# Nanobody variants against a PPOX class F420-dependent oxidoreductase

The binder, a 126-residue nanobody, covers a surface of strands, loops and helices on a PPOX class F420-dependent oxidoreductase from Actinomycetota. This surface combines exposed backbone, basic side chains and a hydrophobic patch. All structures and binding effects described here are computed, not measured.

Target sequence: MDIDALARAKYLSLTTFKRDGSAVATPVWLVREDDALLVITHGSSAKVRRIRNDPHVLLAPCDARGRMKGEQIAGLAVLQDPVETERITALIRKRYGLLGWMLTRRGSDDRTGIRISVG

Starting binder sequence: QVQLVESGGGLVQAGGSLRLSCAASGRTFGIRAMGWYRQAPGKQRELVAAINDDGDTMYGDFVKGRFTISRGNAKNTVYLQMNSLSVEDTAVYYCAAASNGNLLLLWALPEFWDYWGQGTQVTVSS

A model of the two together, with the target as the first chain:
């Protein structure tokens, strides 16, 4: 499984880790940029706090309910500042069309971009 | 199978408060998120509030800090405290539950909520 296969998926299973080592996987939307995957999530979400504590993540393609469609591969997640988050939001809107606009409407103005390097 | 039962709806004067409850029963251990939607006559169903197992919350823009979603510890129950109600809040309020815990996706894609309640009417009089 390489970044090309991950980038073709409609949903990415993003696994983050709690301090005790236990894993939490959630499906997210993604867009590829160069050799990285870009993700948007709610900035006050638990997954953002987990990444701040431990940036190591696992990635796999999945369906809307998070059921994985391939093997997990390792990644390193970096939280993005507000300027970069807005840029990533625009890329998500472009990839997912009307649904991307619904996800990024003002009703969820606390967003944080995540840049994930694979490898 | 999961069943959702709403309660706490009714008639209230503008400026008043109501507390809605939703109890989930059945095979509930797979539920990762619960939430409230509302639908007024002639309008589309819209998200009011959602909460997941991590305690993350999300609210519709129209809530403007007036509503609070919370979760009961032992009963697979969610609550919606609604304060400062206005006529525009009149609607049928539906409880929903999902195996997907990503609140942003659930908000964008209401068809990904796996279970829905029958709804409870909230009517705000002027």
């Amino acid at each position: 499984m390489d970044i090309d296969a991950l980038a073709r998926a409609k949903y990415l299973s993003l696994t983050t880790f709690k301090r005790d080592g236990s894993a939490v996987a959630t499906p997210v939307w993604l867009v590829r940029e160069d050799d990285a995957l870009l993700v948007i999530t709610h900035g006050s979400s638990a997954k953002v706090r987990r990444i701040r504590n431990d940036p190591h993540v696992l990635l796999a393609p999945c369906d809307a309910r998070g059921r994985m469609k391939g093997e997990q591969i390792a990644g390193l997640a970096v939280l993005q500042d507000p300027v970069e988050t807005e840029r990533i939001t625009a890329l998500i809107r472009k990839r997912y069309g009307l649904l991307g606009w619904m996800l990024t409407r003002r009703g969820s103005d606390d967003r944080t971009g995540i840049r994930i390097s694979v490898g | 199978q999961v069943q959702l039962v709403e309660s706490g709806g009714g008639l209230v004067q503008a400026g008043g408060s109501l507390r809605l409850s939703c109890a989930a029963s059945g095979r509930t251990f797979g539920i990762r998120a619960m939430g409230w939607y509302r639908q007024a006559p002639g309008k589309q169903r819209e998200l009011v509030a959602a909460i997941n197992d991590d305690g993350d919350t999300m609210y519709g823009d129209f809530v403007k800090g007036r509503f609070t979603i919370s979760r009961g510890n032992a009963k697979n129950t969610v609550y919606l405290q609604m304060n400062s109600l206005s006529v525009e809040d009149t609607a049928v309020y539906y409880c929903a539950a999902a195996s997907n815990g990503n609140l942003l996706l659930l908000w964008a894609l209401p068809e990904f909520w796996d279970y829905w309640g029958q709804g409870t009417q909230v009517t705000v009089s002027s």

Numbering runs sequentially along each chain, without an antibody scheme. Initially, the binder's CDR2 loop lies against target H42, S45, A46 and R50, while CDR3 reaches target P27, W29, A64, R65 and the helix carrying L103. Each candidate is made from, and compared with, the best design so far, called the incumbent.

## D56Y

The D56Y variant's predicted grip on the target is far looser than before. In CDR2, D56 rests against target S45 and hydrogen-bonds to the backbone of A46. With tyrosine, the binder cannot be placed reliably, perhaps because the ring cannot reproduce that close polar fit.

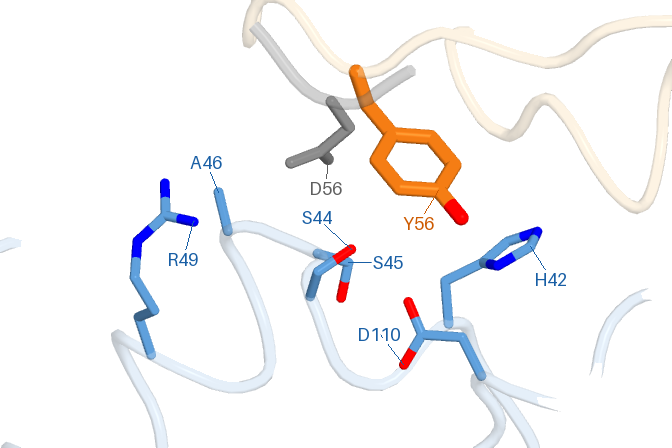
D56Y near target S45 and A46, with the old side chain gray, the new one orange and target residues blue. Here and below, any dashes link polar atoms that lie close in one sampled model; some don't hold up in repeat predictions, and the text doesn't count them.

## A108W

In the presence of A108W, modelled binding appears greatly diminished. This CDR3 alanine sits against the target helix at M102 and L103. The variant has no dependable bound arrangement, which suggests that the rigid indole is too large for the space.

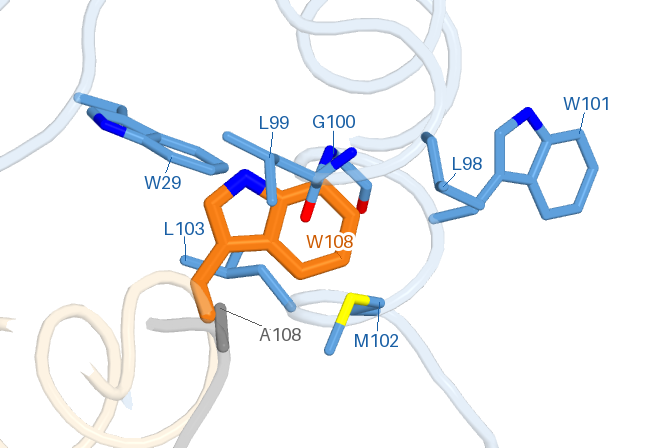
A108W, overlaid on the earlier pose, near target W29, M102 and L103.

## G101N

Built from the incumbent, the G101N variant is predicted to be much the stronger binder. The CDR3 glycine makes no lasting contact, whereas asparagine lies against target T26 and hydrogen-bonds to it. Binder N102 also gains contact with T26, so the added amide plausibly secures the loop along this strand. G101N is carried forward.

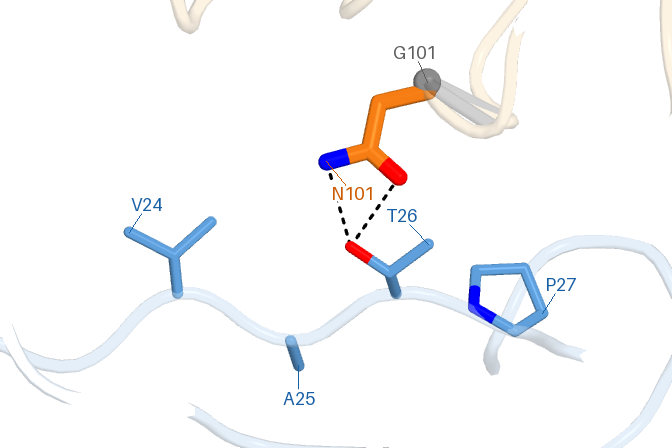
G101N beside target A25, T26 and P27.

## D56W, N100F and N102G

This candidate's computed grip is far looser than the incumbent's. Binder D56, N100 and N102 hydrogen-bond to the target backbone at A46, A64 and P27, respectively. Replacing these short polar side chains leaves no reliable pose, and the loss cannot be assigned to any one edit.

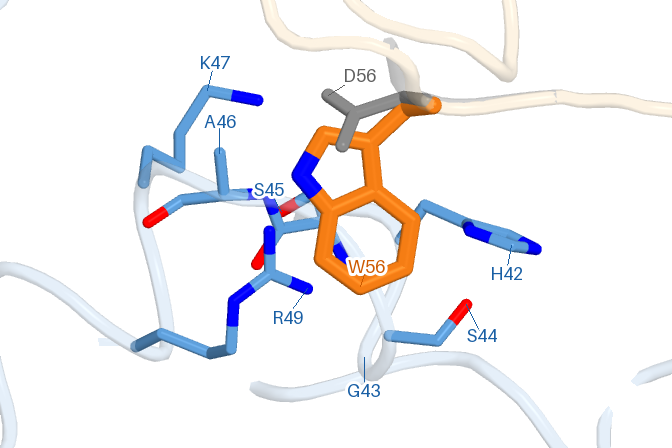
D56W, overlaid on the earlier pose, near target S45 and A46.

## N101L

With N101L, predicted binding appears sharply diminished. Leucine still touches target T26 but cannot form asparagine's hydrogen bond. Since both glycine and the similarly sized leucine fare much worse than asparagine, that bond probably matters more than filling the space.

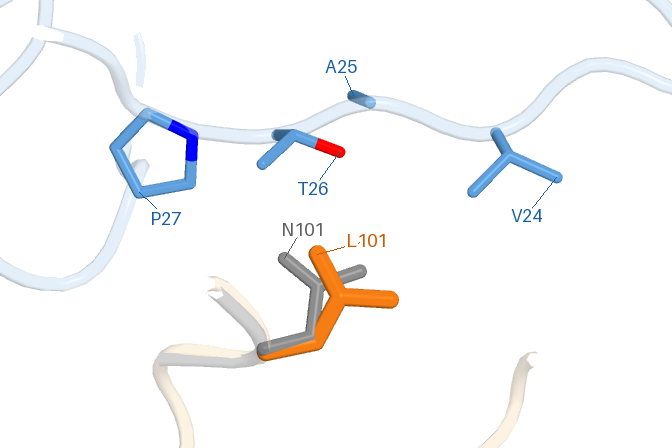
N101L beside target A25, T26 and P27.

## N100T, L104T and D114N

This CDR3 variant is predicted to be much the weaker binder. T100 loses the hydrogen bond to the backbone of target A64, T104 keeps target L103 but gives up T41, and neutral N114 cannot retain the salt bridge to target R65. Binder N101 also parts from target T26, and binder L105 from target W29. New contacts elsewhere apparently do not compensate, and each edit's share is unresolved.

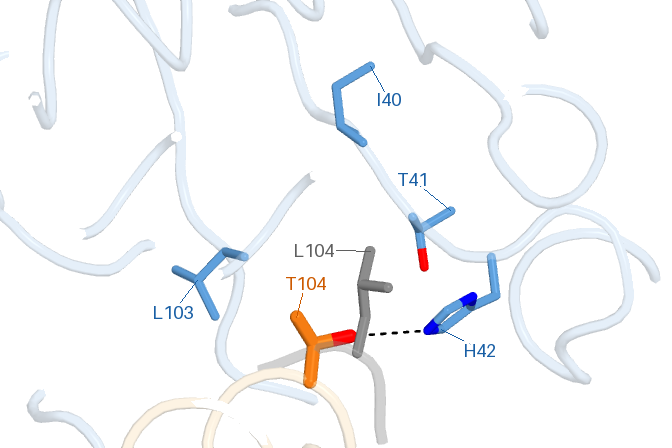
L104T among target I40, T41, H42 and L103.

## R32F

The R32F variant's modelled grip is looser than before. In CDR1, R32 donates a hydrogen bond to the backbone of target A25. Phenylalanine has no side-chain donor and finds no persistent contact, which may account for the decline.

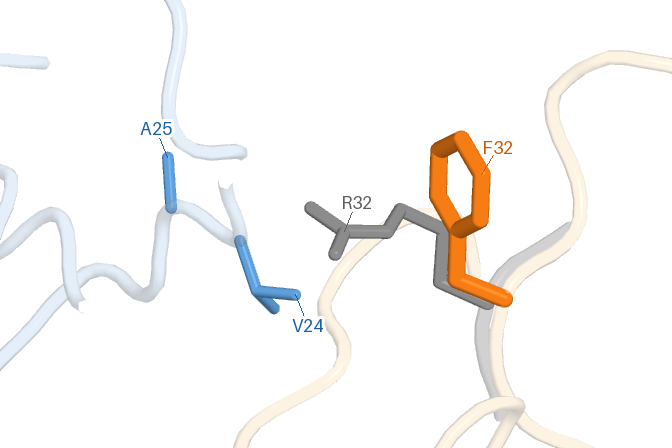
R32F near target V24 and A25.

## F112L

In the presence of F112L, computed binding appears enhanced. The CDR3 phenylalanine rests on target Y11 and A64, while leucine only grazes A64. Binder W107 gains contact with target R105, so a smaller residue may let the loop settle differently, although the contacts do not clearly explain the gain. F112L joins G101N in the incumbent.

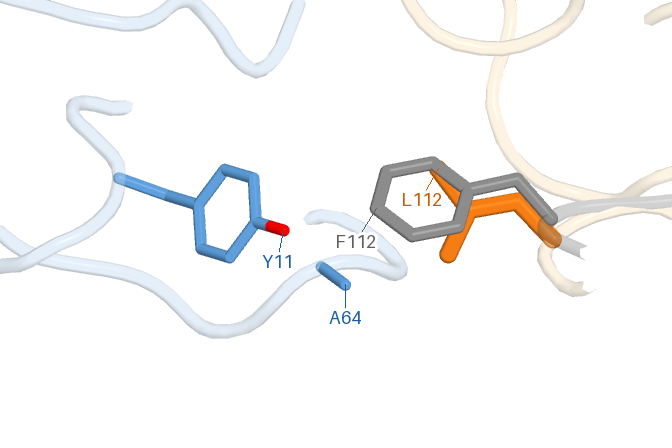
F112L near target Y11 and A64.

## N102Y

Made from the new incumbent, the N102Y variant is expected to bind far more weakly. Tyrosine spreads over target T26, P27 and V28, and exchanges asparagine's hydrogen bond to the P27 backbone for one to the backbone of target I40. Broader contact does not help here, possibly because the ring crowds a site suited to a short polar group.

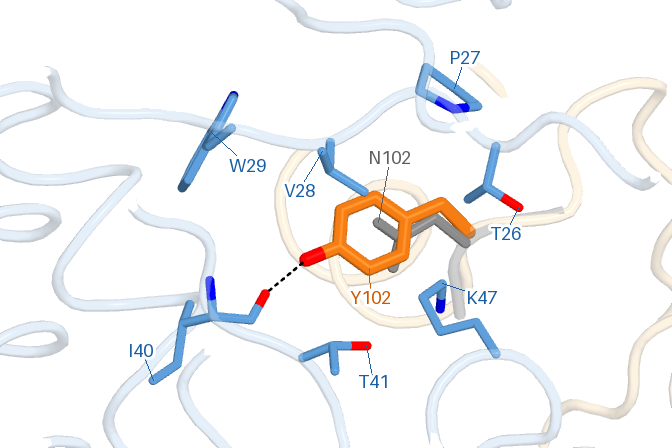
N102Y among target T26, P27, V28 and I40.

## Y59N

The Y59N variant's predicted grip is essentially no tighter or looser than before. The CDR2 tyrosine has no stable target contact, while the backbone of N59 hydrogen-bonds to target R106. The extra bond brings no evident benefit, and Y59 stays.

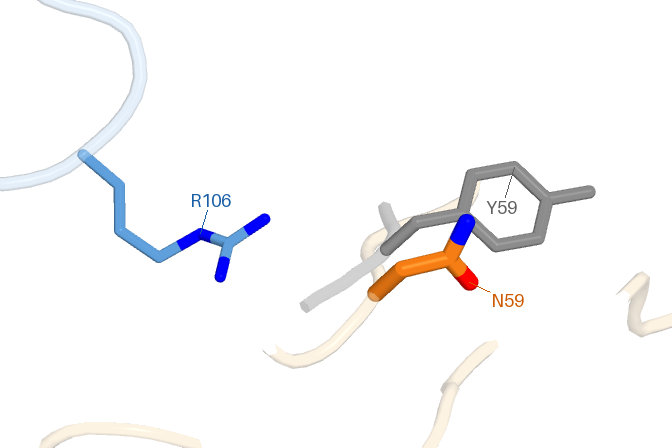
Y59N near target R106.

## R32P, W107G and L109W

With these edits, modelled binding appears diminished. P32 loses arginine's light touch on target V24 and A25, and G107 gives up tryptophan's packing against target M102 and R105. W109 meets target L99 as leucine does. Lost packing or altered loop flexibility could contribute, but the effects cannot be separated.

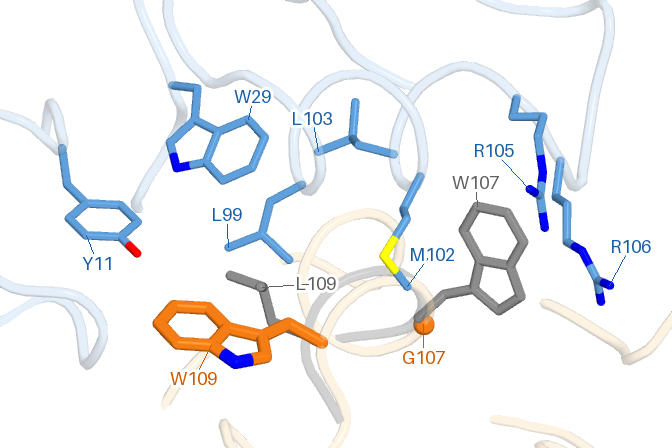
L109W and W107G near target L99, M102 and R105.

## A108M

The A108M variant is predicted to be neither a stronger nor a weaker binder. Alanine touches target M102 in the incumbent, whereas methionine reaches W29, L99 and L103. Binder L104 and W107 meanwhile lose target H42 and R105, respectively. A flexible chain seems to fit where tryptophan does not, but the edit is not kept.

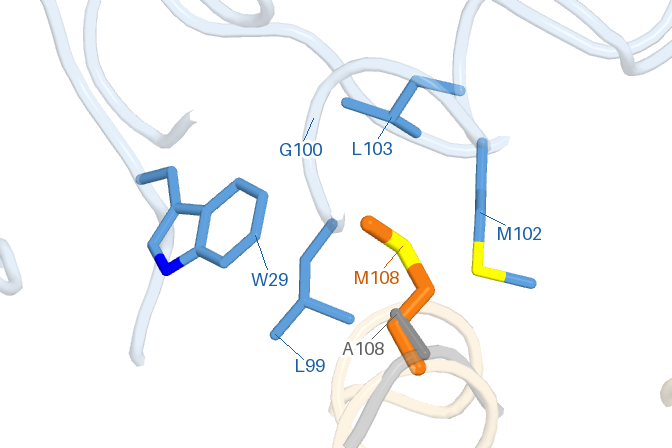
A108M among target W29, L99, M102 and L103.

## W107Y

The W107Y variant's computed grip is about the same as before. Tyrosine lies against target R106 instead of M102 and R105, and binder L105 picks up target P27. One aromatic contact with the helix apparently substitutes for another, and the incumbent stands.

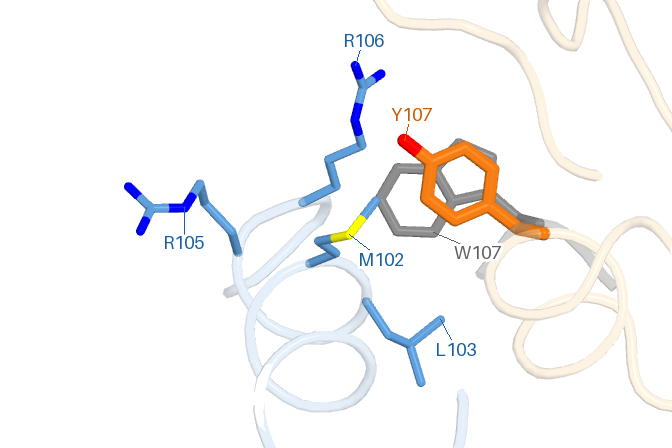
W107Y near target M102, R105 and R106.

## S99A, N102D and W107F

In the presence of these CDR3 edits, predicted binding appears enhanced. A99 packs against target R65, which serine only brushes. D102 keeps target T26 and trades the bond to the P27 backbone for a hydrogen bond to T41 and a salt bridge with K47. F107 leaves target M102 and R105 and just grazes R106.

Elsewhere, binder M58 gains target S108 and binder L104 gains target I40 and G107, while binder N101 loses a hydrogen bond to the target A25 backbone. The new charge pair is a plausible contributor, but no candidate isolates it. All three edits are carried forward.

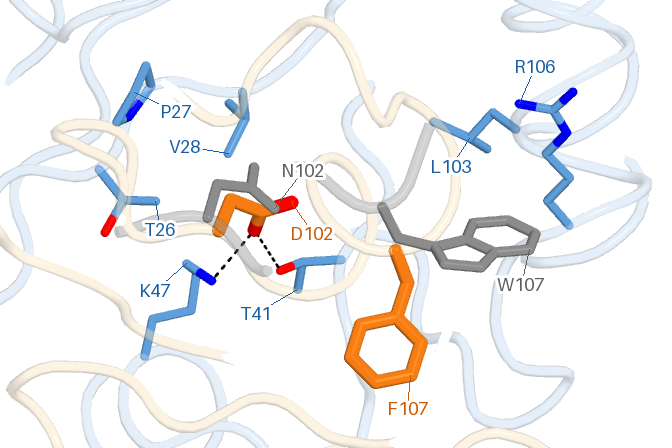
N102D and W107F with target T26, T41, K47 and R106.

## L112I

Built from that incumbent, the L112I variant is modelled as neither stronger nor weaker. Both isomers only skim target Y11 and A64, so their branching probably matters little. Leucine is retained.

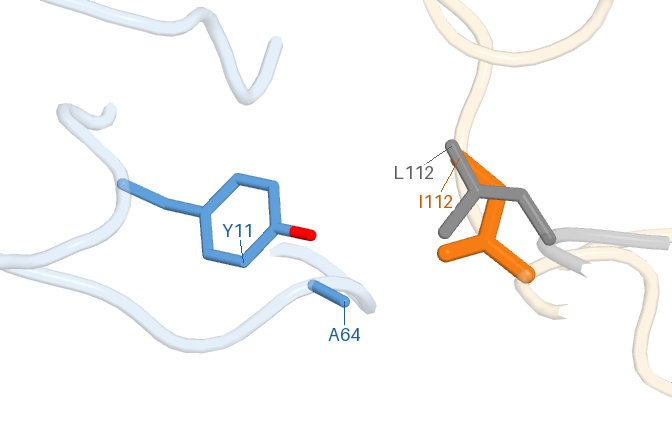
L112I near target Y11 and A64.

## R32N, M58D and A108P

This candidate's predicted grip is far looser than before. In the incumbent, R32 bonds to the target A25 backbone, M58 rests on target H42 and S108, and A108 touches target L103 and hydrogen-bonds through its backbone to R106. The variant has no trustworthy pose. Shorter reach, a new charge or proline's backbone constraint could each be responsible.

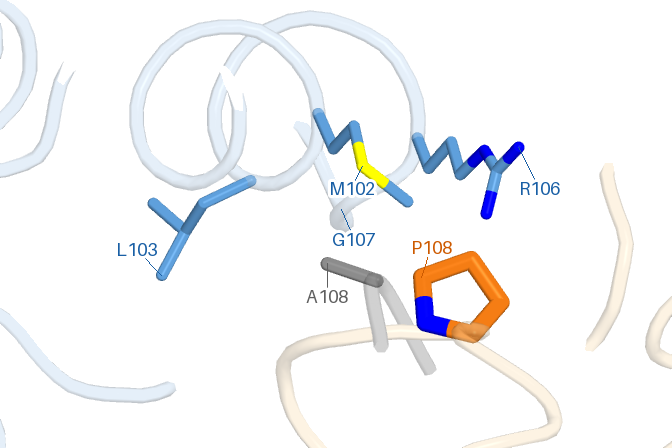
A108P, overlaid on the earlier pose, near target L103 and R106.

## Y115W

With Y115W, computed binding appears unaffected. Neither aromatic residue at this CDR3 position holds a contact with the target, consistent with a site outside the interface. Tyrosine is retained.

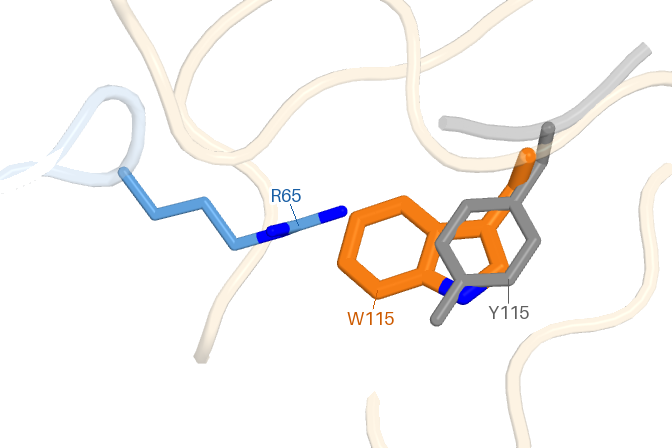
Y115W with target R65.

## A108T

The A108T variant is expected to bind about as strongly as the incumbent. Threonine keeps target L103 and adds M102, but loses the packing and hydrogen bond with R106, while binder L104 loses target G107. These changes seem to balance, and alanine stays.

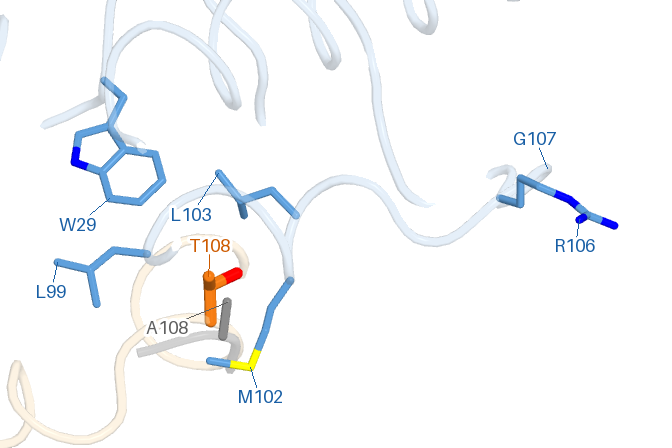
A108T near target M102, L103, R106 and G107.

## The design with S99A, G101N, N102D, W107F and F112L

The highest-ranked design carries these five CDR3 edits. It is predicted to bind far better than the start, and its interface is modelled with confidence.

Final binder sequence: QVQLVESGGGLVQAGGSLRLSCAASGRTFGIRAMGWYRQAPGKQRELVAAINDDGDTMYGDFVKGRFTISRGNAKNTVYLQMNSLSVEDTAVYYCAAAANNDLLLLFALPELWDYWGQGTQVTVSS

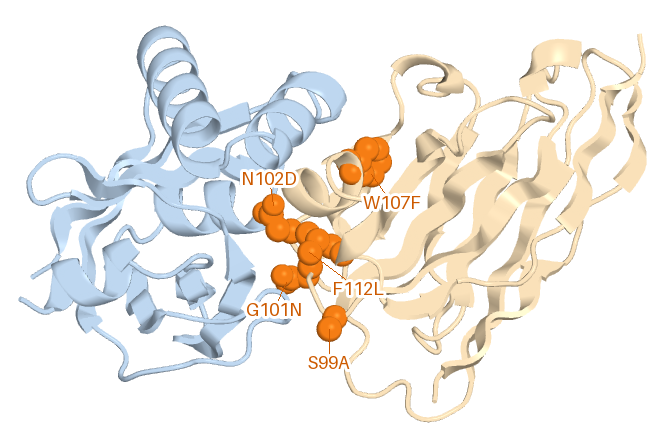
The final complex, with the target pale blue, the binder pale orange and side chains that differ from the start as orange spheres.

Along the target's strands, the predictions favor short polar side chains. The clearest case is binder N101, hydrogen-bonded to target T26. Beside it, binder N100 bonds to the target A64 backbone and binder D102 pairs with target K47, although these are supported only by combined edits. Binder D56 bonds to the target A46 backbone, D54 and D114 pair with target R50 and R65, and binder R32 supplies a donor to target A25.

On the hydrophobic patch around target W29, L99 and L103, the favored design places leucines at binder positions 104, 105 and 109. Binder position 108 accepts alanine, threonine or methionine, and position 112 favors leucine or isoleucine over phenylalanine.

The predictions disfavor large aromatics at binder positions 56, 102 and 108, and nonpolar replacements at 32 and 101. Added contact alone is a poor guide, because side-chain size and matched polar partners appear to count for more.